Biochemist: The target is a bacterial acireductone dioxygenase, the Fe(2+)-requiring form: MISAYRTQIDKLMTEHGYVTVDVISLNSDHPQKAELRAKFLEEHRHGEDEVRFFVAGRGLFTLHIEDYVYAVLCEKNDLISVPAGTRHWFDMGENPHFVAIRLFNNPEGWVANFTGEDIAGRFPRLED

The starting design is a 93-residue minibinder: MEEFRINILFPDKEFLKRMYKLTKKEAKKKEKNPKAHSLIKIIIVEEEDLGPIRRFTALVFLEDGTIFKQTVVYNKKTKKIVVNLEKLPKKYK

Predicted starting complex, target first:
């Protein structure tokens, strides 16, 4: 999977300083899908860019910028970058199906800072 | 490489800020109630990459239930962004 996209990934890593890459994959038979969905639906931010390249399936990224909320449906071949410090959440849906390449600019991984706000409940879910 | 085209959605913070400002400006022209603008959600429903031109279609939801169909045209060479809003019936949702 990653090797098929290596040239494009290498270009992104060089241009933006990303140093590690991995793959996240979930489907509807994942035993912890409800727990993961609830966690990703909590509004949070990172000190680092959150970069996801979707190679299969779909997911809904929602970005909270000032007093606007941008809901972005990501599908195959979509690259989304949530700039560092941007409040956001992600909805994989009740029956998740996606494969995404994750790119990181921190070799030790990445840490979510949750806002504690229950704002995501006021906005559309993936199924909507 | 040609088999793996990447569609870049919101590639940087500057684009997001410009989109926000233009959308807010257009929405305030078409909906004057200040209470409608306290928290605005925008759902992108379609995106097309047409070479130098990129087009977005989105639904814009104001807090009072007002709904716009948003069309955004972005010229990658000139960096010009054009935003148009068309008011939709509230039953659309």
């Amino acid at each position: 999977m990653i090797s098929a996209y290596r040239t494009q990934i290498d270009k992104l890593m060089t241009e933006h300083g990303y140093v590690t890459v991995d793959v996240i994959s979930l489907n509807s038979d994942h035993p912890q899908k409800a727990e993961l969905r609830a966690k990703f639906l909590e509004e949070h931010r990172h000190g680092e860019d959150e970069v996801r390249f979707f190679v299969a399936g779909r997911g809904l990224f929602t970005l909270h910028i000032e007093d606007y909320v941008y809901a972005v449906l990501c599908e195959k071949n979509d690259l989304i970058s949530v700039p560092a410090g941007t409040r956001h959440w992600f909805d994989m849906g009740e029956n998740p199906h996606f494969v995404a390449i994750r790119l990181f600019n921190n070799p030790e991984g990445w840490v979510a800072n949750f806002t504690g706000e229950d704002i995501a409940g006021r906005f559309p879910r993936l199924e909507d | 490489m040609e088999e793996f085209r990447i569609n870049i959605l919101f590639p940087d913070k500057e684009f997001l800020k410009r989109m926000y400002k233009l959308t807010k400006k257009e929405a305030k022209k078409k909906e004057k109630n200040p209470k409608a603008h306290s928290l605005i959600k925008i759902i992108i429903v379609e995106e097309e990459d047409l070479g130098p031109i990129r087009r977005f279609t989105a639904l814009v939801f104001l807090e009072d239930g007002t709904i716009f169909k948003q069309t955004v045209v972005y010229n990658k060479k000139t960096k010009k962004i054009v935003v148009n809003l068309e008011k939709l019936p509230k039953k659309y949702k």

Where do they meet?

Structural biologist: The binder's first strand pairs with the target strand carrying Val69 and Ala71, while its first helix lies over target Ile65 to Tyr70. Target Phe53, Leu79 and Phe123 flank the site. All structures and binding outcomes here are computed predictions, not measurements.

Biochemist: Take the binder mutations p.Met1Leu/p.Leu39Met. Met1 has no steady contact, and loop residue Leu39 touches target Asp67, Ile119, Arg122 and Phe123.

Structural biologist: The pair is predicted to be tolerated, with essentially no change, so the starting design stays. Leu1 reaches target Thr7, while Met39 keeps only Asp67 and Phe123. Either hydrophobic side chain seems acceptable at 39.

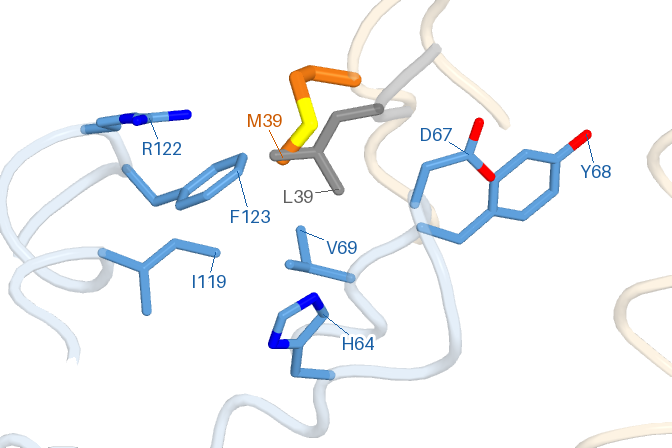
p.Leu39Met amid target Asp67, Ile119, Arg122 and Phe123, with the old side chain gray, the new one orange and the target blue. Here and below, any dashes link polar atoms that lie close in one sampled model; the description keeps to bonds found in a majority of the models.

Biochemist: What about p.Leu39Met/p.Lys41His/p.Ile44Leu? In the binder strand, Lys41 rests on target Val69 and Phe123, and Ile44 only pairs its backbone with Ala71.

Structural biologist: Predicted affinity is much higher, making this the running best. His41 adds target Pro124, Leu44 adds Tyr70 and Val72, and Met39 lies on Asp67 and Tyr68. Since Met39 did little earlier, better nonpolar packing at 41, 44 or both is the likelier cause.

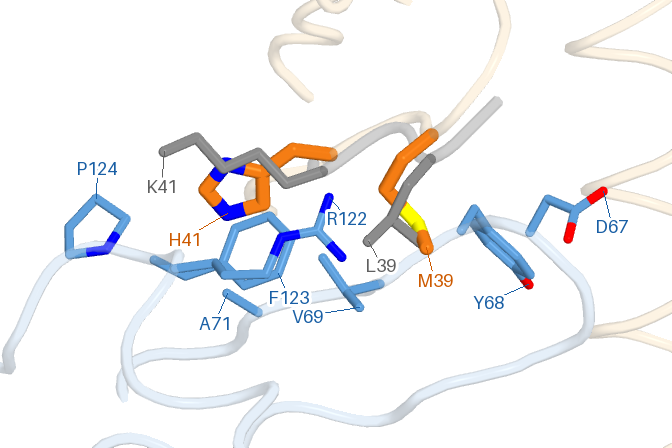
p.Leu39Met/p.Lys41His beside target Asp67, Val69, Phe123 and Pro124.

Biochemist: And p.Tyr20Phe/p.Ser38Phe? Helix residue Tyr20 covers target Glu66, Asp67 and Tyr68; Ser38 grazes Asp67.

Structural biologist: That design is predicted to bind far more weakly. Phe20 shifts toward target Ile65 and Tyr70, Phe38 still only grazes Asp67, and binder Arg5 loses its salt bridge to target Glu75. The tyrosine hydroxyl may suit that acidic loop, though Phe38 could share the blame.

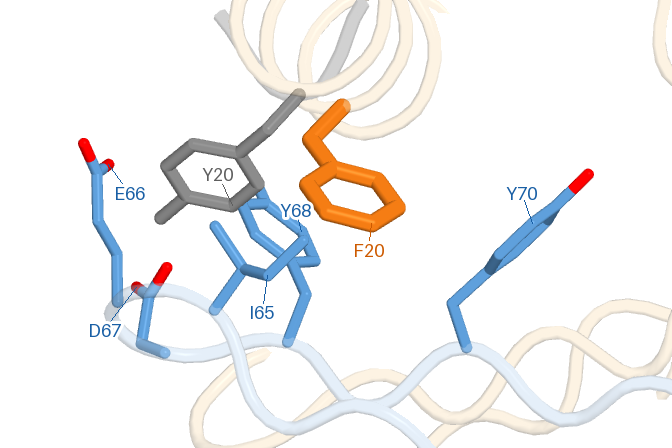
p.Tyr20Phe near target Ile65, Glu66, Asp67, Tyr68 and Tyr70.

Biochemist: How does p.Glu26Ile/p.His37Tyr/p.Leu44Ile fare? Of these, only Leu44 has steady contacts, with target Tyr70, Ala71 and Val72.

Structural biologist: It is predicted to destabilize the complex greatly. Ile44 keeps the backbone bond and target Val72 but loses Tyr70. Ile26 stays clear, and Tyr37 just brushes target Asp67. Isoleucine, branched closer to the backbone, may fit less well, but its effect isn't isolated.

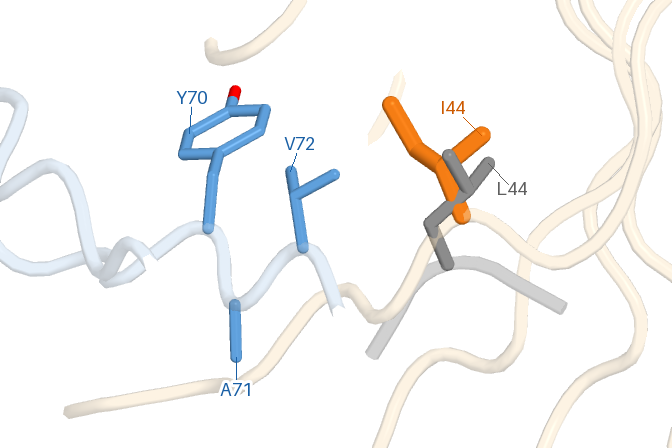
p.Leu44Ile against target Tyr70, Ala71 and Val72.

Biochemist: Then p.Met39Asp/p.Leu44Ile, with Met39 lying on target Asp67 and Tyr68, and Leu44 on Tyr70 and Val72?

Structural biologist: The pair is predicted to be severely damaging, and no reliable binding arrangement emerges. I can only infer that a carboxylate near target Asp67 is unwelcome, perhaps compounding a poorer fit at 44.

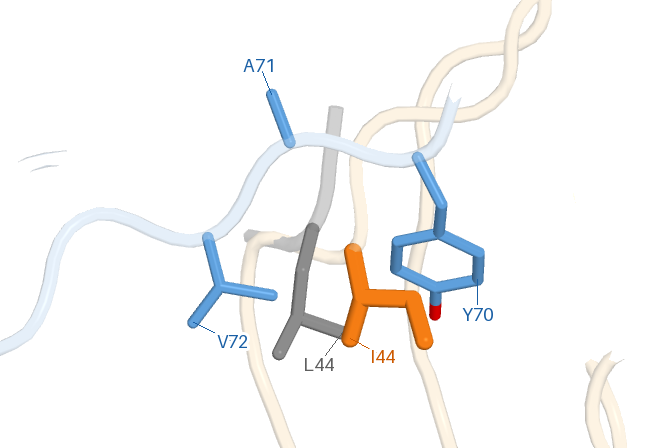
p.Leu44Ile laid onto the earlier design's pose, beside target Tyr70, Ala71 and Val72.

Biochemist: What of p.Ser38Lys/p.His41Tyr? Ser38 skims target Asp67, and His41 sits against Val69, Phe123 and Pro124.

Structural biologist: This is predicted to bind more tightly and becomes the running best. Tyr41 keeps those partners and adds target Ala71, so the larger ring probably covers this nonpolar patch better. Lys38 makes no steady contact, although its charge could contribute.

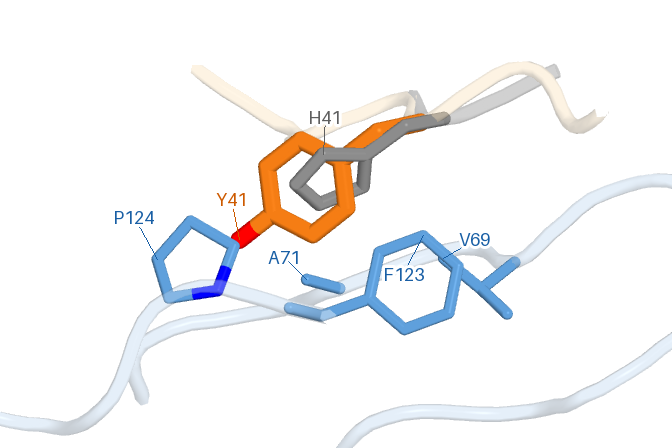
p.His41Tyr among target Val69, Ala71, Phe123 and Pro124.

Biochemist: Consider p.Ile6Val/p.Ile8Glu/p.Leu16Phe. Loop residues Ile6 and Ile8 run along target Asp78 to Ser81, with backbone bonds to Leu79. Helix residue Leu16 touches target Ile65, Tyr68 and Tyr70.

Structural biologist: Predicted affinity is lower. Val6 touches target Phe53 and Leu79, Glu8 hydrogen-bonds to target His16, and Phe16 adds target Leu63. However, positions 6 and 8 lose their backbone bonds, which may outweigh those gains.

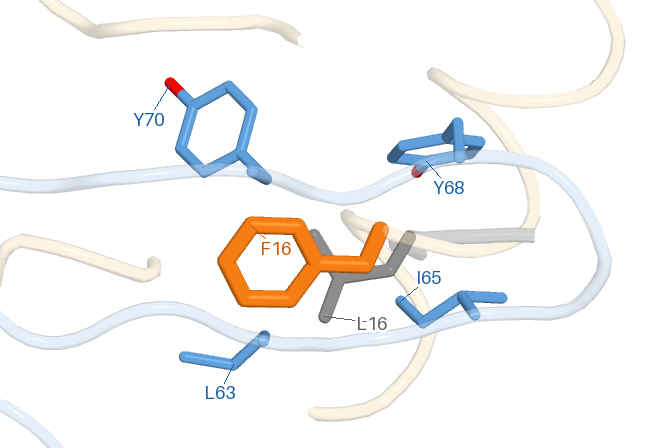
p.Leu16Phe beside target Leu63, Ile65, Tyr68 and Tyr70.

Biochemist: And p.Ile40Leu/p.Leu44Met? Ile40 pairs its backbone with target Asp67 and Val69 and leans on Tyr68; Leu44 meets Tyr70, Ala71 and Val72.

Structural biologist: These mutations are predicted to destabilize the complex. Both new residues keep the same partners, so their contacts don't explain it. Leucine's lower strand preference at 40, or methionine's flexibility at 44, might matter.

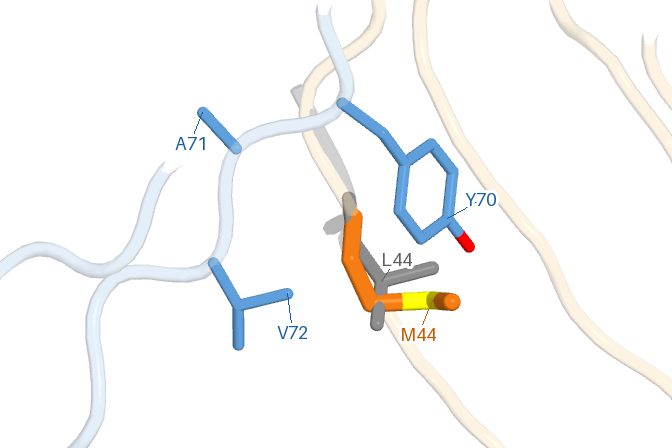
p.Leu44Met next to target Tyr70, Ala71 and Val72.

Biochemist: What happens with p.Phe4Asp/p.Leu16Arg? Phe4 nestles against target Phe53 and Leu79, and Leu16 against Ile65 and Tyr70.

Structural biologist: Binding is predicted to be much weaker, with no dependable placement of the binder. Both mutations put charges against hydrophobic surface, where shedding water is probably costly.

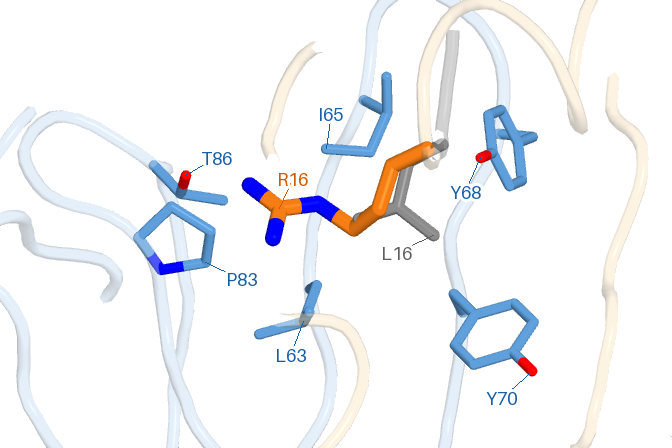
p.Leu16Arg overlaid on the earlier design's pose, near target Leu63, Ile65, Tyr70 and Pro83.

Biochemist: How about p.Met39Tyr/p.Leu44Ile/p.Phe56Leu? Met39 spans target Asp67, Tyr68 and Phe123. Leu44 touches Tyr70 and Val72, and Phe56, in the binder's second strand, grazes Tyr70.

Structural biologist: Predicted affinity falls sharply. Tyr39 leaves target Asp67 and Tyr68 to lie on Arg122 and Phe123, and Leu56 has no steady contact. Ile44 retains leucine's partners this time, so the misplaced ring at 39 is one suspect among several.

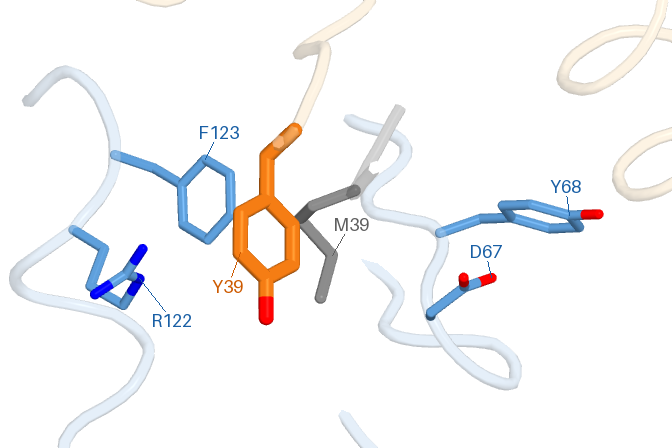
p.Met39Tyr among target Asp67, Tyr68, Arg122 and Phe123.

Biochemist: Take p.Lys24Arg/p.Tyr41Ser. Helix residue Lys24 hardly reaches target Asp67, while Tyr41 covers Val69, Ala71, Phe123 and Pro124.

Structural biologist: The design is predicted to bind much more weakly. Arg24 forms a salt bridge with target Asp67, but Ser41 loses Ala71 and Pro124. The new ion pair apparently cannot make up for the missing ring.

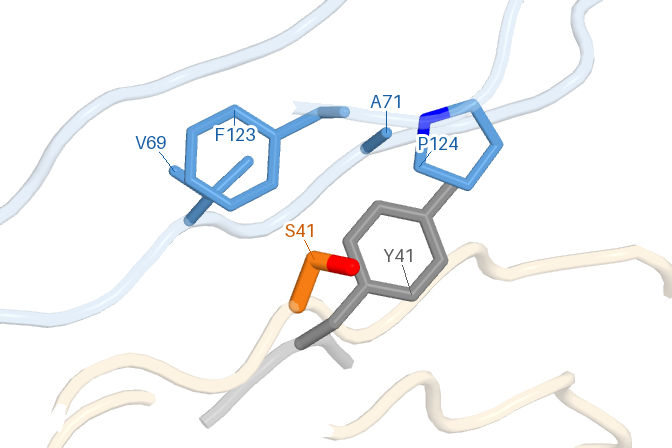
p.Tyr41Ser facing target Val69, Ala71, Phe123 and Pro124.

Biochemist: And p.Met1Arg/p.Phe10Tyr/p.Ile42Leu? Met1 brushes target Gln8, loop residue Phe10 touches Leu63 and Pro83, and Ile42 rests on Tyr68 and Tyr70 while pairing with Val69 and Ala71.

Structural biologist: Together they are predicted to be highly damaging. Leu42 keeps its partners and Arg1 has none, but Tyr10 moves to target Val72, and binder Phe4 loses target Phe53. The added hydroxyl may unsettle the loop's hydrophobic packing.

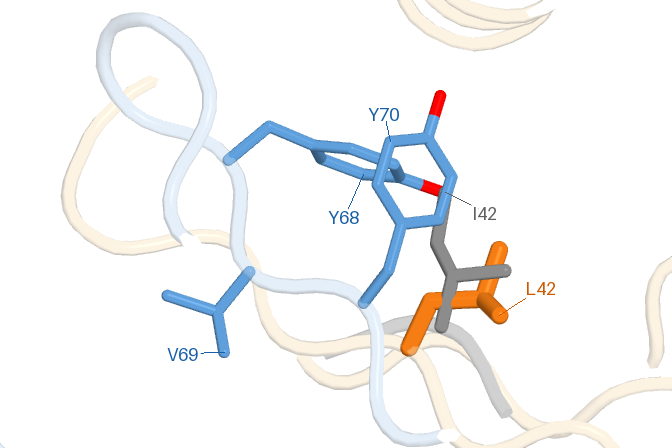
p.Ile42Leu beside target Tyr68, Val69 and Tyr70.

Biochemist: What does p.Met39Ile/p.Tyr41Phe do? Met39 contacts target Asp67, Tyr68 and Phe123, and Tyr41 the patch around Val69 and Pro124.

Structural biologist: It is predicted to destabilize the complex substantially. Phe41 keeps all of tyrosine's partners, but Ile39 scarcely reaches the target, and binder Ile40 loses its backbone bond to target Asp67. Branching at 39 may disturb the strand pairing, though the missing hydroxyl could also count.

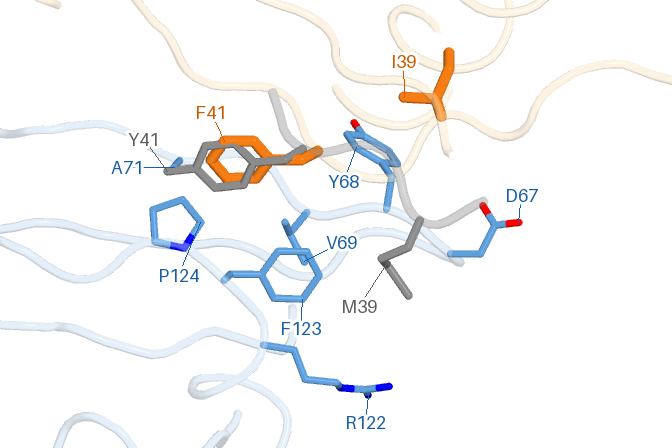
p.Met39Ile/p.Tyr41Phe near target Asp67, Tyr68, Val69, Phe123 and Pro124.

Biochemist: Now p.Thr23Glu/p.Ile40Val. Helix residue Thr23 has no steady contact, and Ile40 bonds to target Asp67 and Val69 and touches Tyr68.

Structural biologist: This is predicted to be advantageous and is the new running best. Glu23 lies against target Tyr70 and hydrogen-bonds to it, Val40 preserves isoleucine's contacts, and binder Lys24 settles on target Tyr68. Glutamate's reach plausibly helps, and the smaller valine may give the helix room.

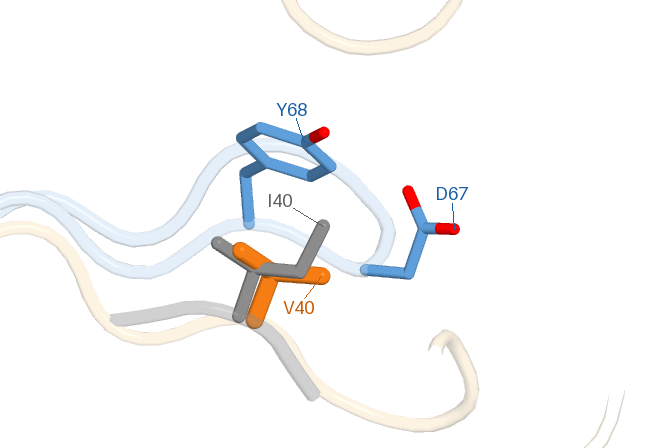
p.Ile40Val beside target Asp67 and Tyr68.

Biochemist: What about p.Arg18Asn/p.Met39Asp/p.Ile42Val? Arg18 has no steady partner. Met39 touches target Asp67, Val69 and Phe123, and Ile42 touches Tyr68 and Tyr70.

Structural biologist: Predicted affinity is far lower. Asn18 stays clear of the target. Asp39 gains a salt bridge to target Arg122 but leaves Asp67 and Val69, while Val42 keeps its backbone bonds and loses Tyr68. Lost packing probably outweighs the ion pair.

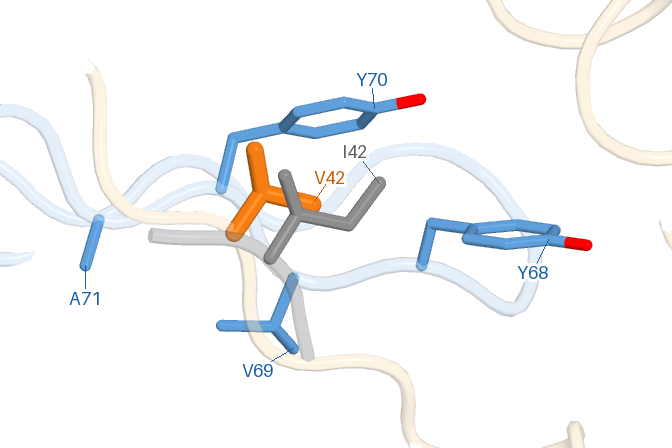
p.Ile42Val along target Tyr68, Val69, Tyr70 and Ala71.

Biochemist: And p.Leu16Lys/p.Lys24Arg/p.Ala27Leu, all in the helix? Leu16 sits on target Ile65 and Pro83, Lys24 forms a salt bridge with Asp67 and touches Tyr68, and Ala27 grazes Tyr68.

Structural biologist: That combination is predicted to bind more weakly. Arg24 preserves the bridge and Leu27 leans on target Tyr68. Lys16 keeps target Ile65 but trades Pro83 for a hydrogen bond to Thr86. A charge in this hydrophobic spot is the likeliest cost.

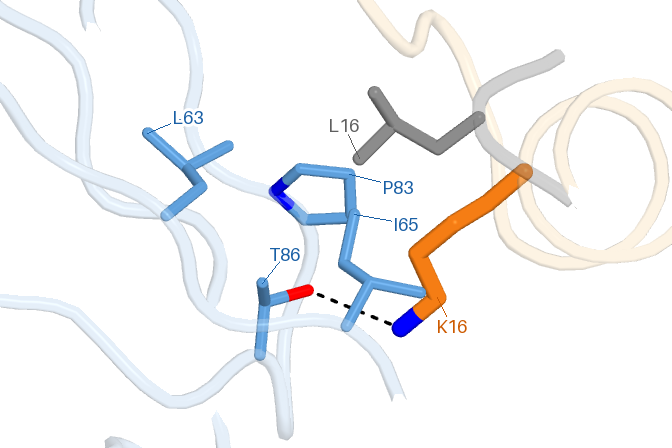
p.Leu16Lys near target Leu63, Ile65, Pro83 and Thr86.

Biochemist: How does p.Arg5Asn/p.Tyr41Lys fare? Loop residue Arg5 skims target Phe53 and Asn77, and Tyr41 covers Val69, Ala71, Phe123 and Pro124.

Structural biologist: The pair is predicted to be very damaging, and the binder finds no convincing position. Losing the ring seems the likelier cause, although the starting design did dock with Lys41, so Asn5 or the changed surroundings may contribute.

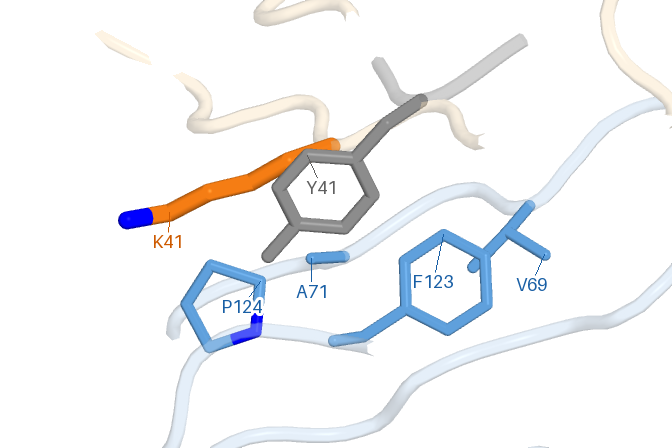
p.Tyr41Lys beside target Val69, Ala71, Phe123 and Pro124.

Biochemist: Which design is best overall?

Structural biologist: The one carrying p.Thr23Glu/p.Ser38Lys/p.Leu39Met/p.Ile40Val/p.Lys41Tyr/p.Ile44Leu. It has a confidently modelled interface and is predicted to bind far more tightly than the start: MEEFRINILFPDKEFLKRMYKLEKKEAKKKEKNPKAHKMVYIILVEEEDLGPIRRFTALVFLEDGTIFKQTVVYNKKTKKIVVNLEKLPKKYK

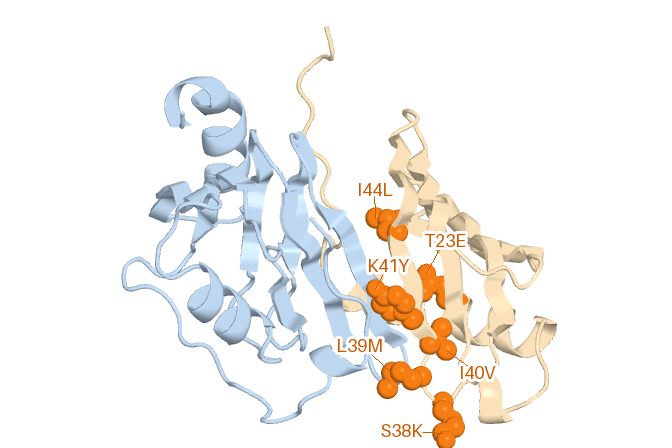
The whole final complex, with the target pale blue, the binder pale orange and side chains that differ from the start as orange spheres.

Biochemist: So what does this target want from a binder?

Structural biologist: The predictions favor a strand whose backbone, at binder positions 40, 42 and 44, pairs with target Asp67, Val69 and Ala71. Its preferred side chains are valine at 40, isoleucine at 42 across target Tyr68 and Tyr70, leucine at 44 by Val72, and tyrosine at 41 over Val69, Ala71, Phe123 and Pro124. Methionine or leucine suits 39.

In the helix, they favor Leu16 on target Ile65 and Pro83, Tyr20 and Lys24 at target Asp67, and Glu23 at target Tyr70. Binder Phe4, Ile8 and Phe10 supply hydrophobic packing around target Phe53, Leu79 and Leu63.

They disfavor charges at binder positions 4, 8 and 16; aspartate, isoleucine or tyrosine at 39; serine or lysine at 41; and isoleucine or methionine at 44. Mutations always came in groups, so each preference is an inference. Still, designs that gave up packing while gaining a salt bridge or hydrogen bond repeatedly had lower predicted affinity.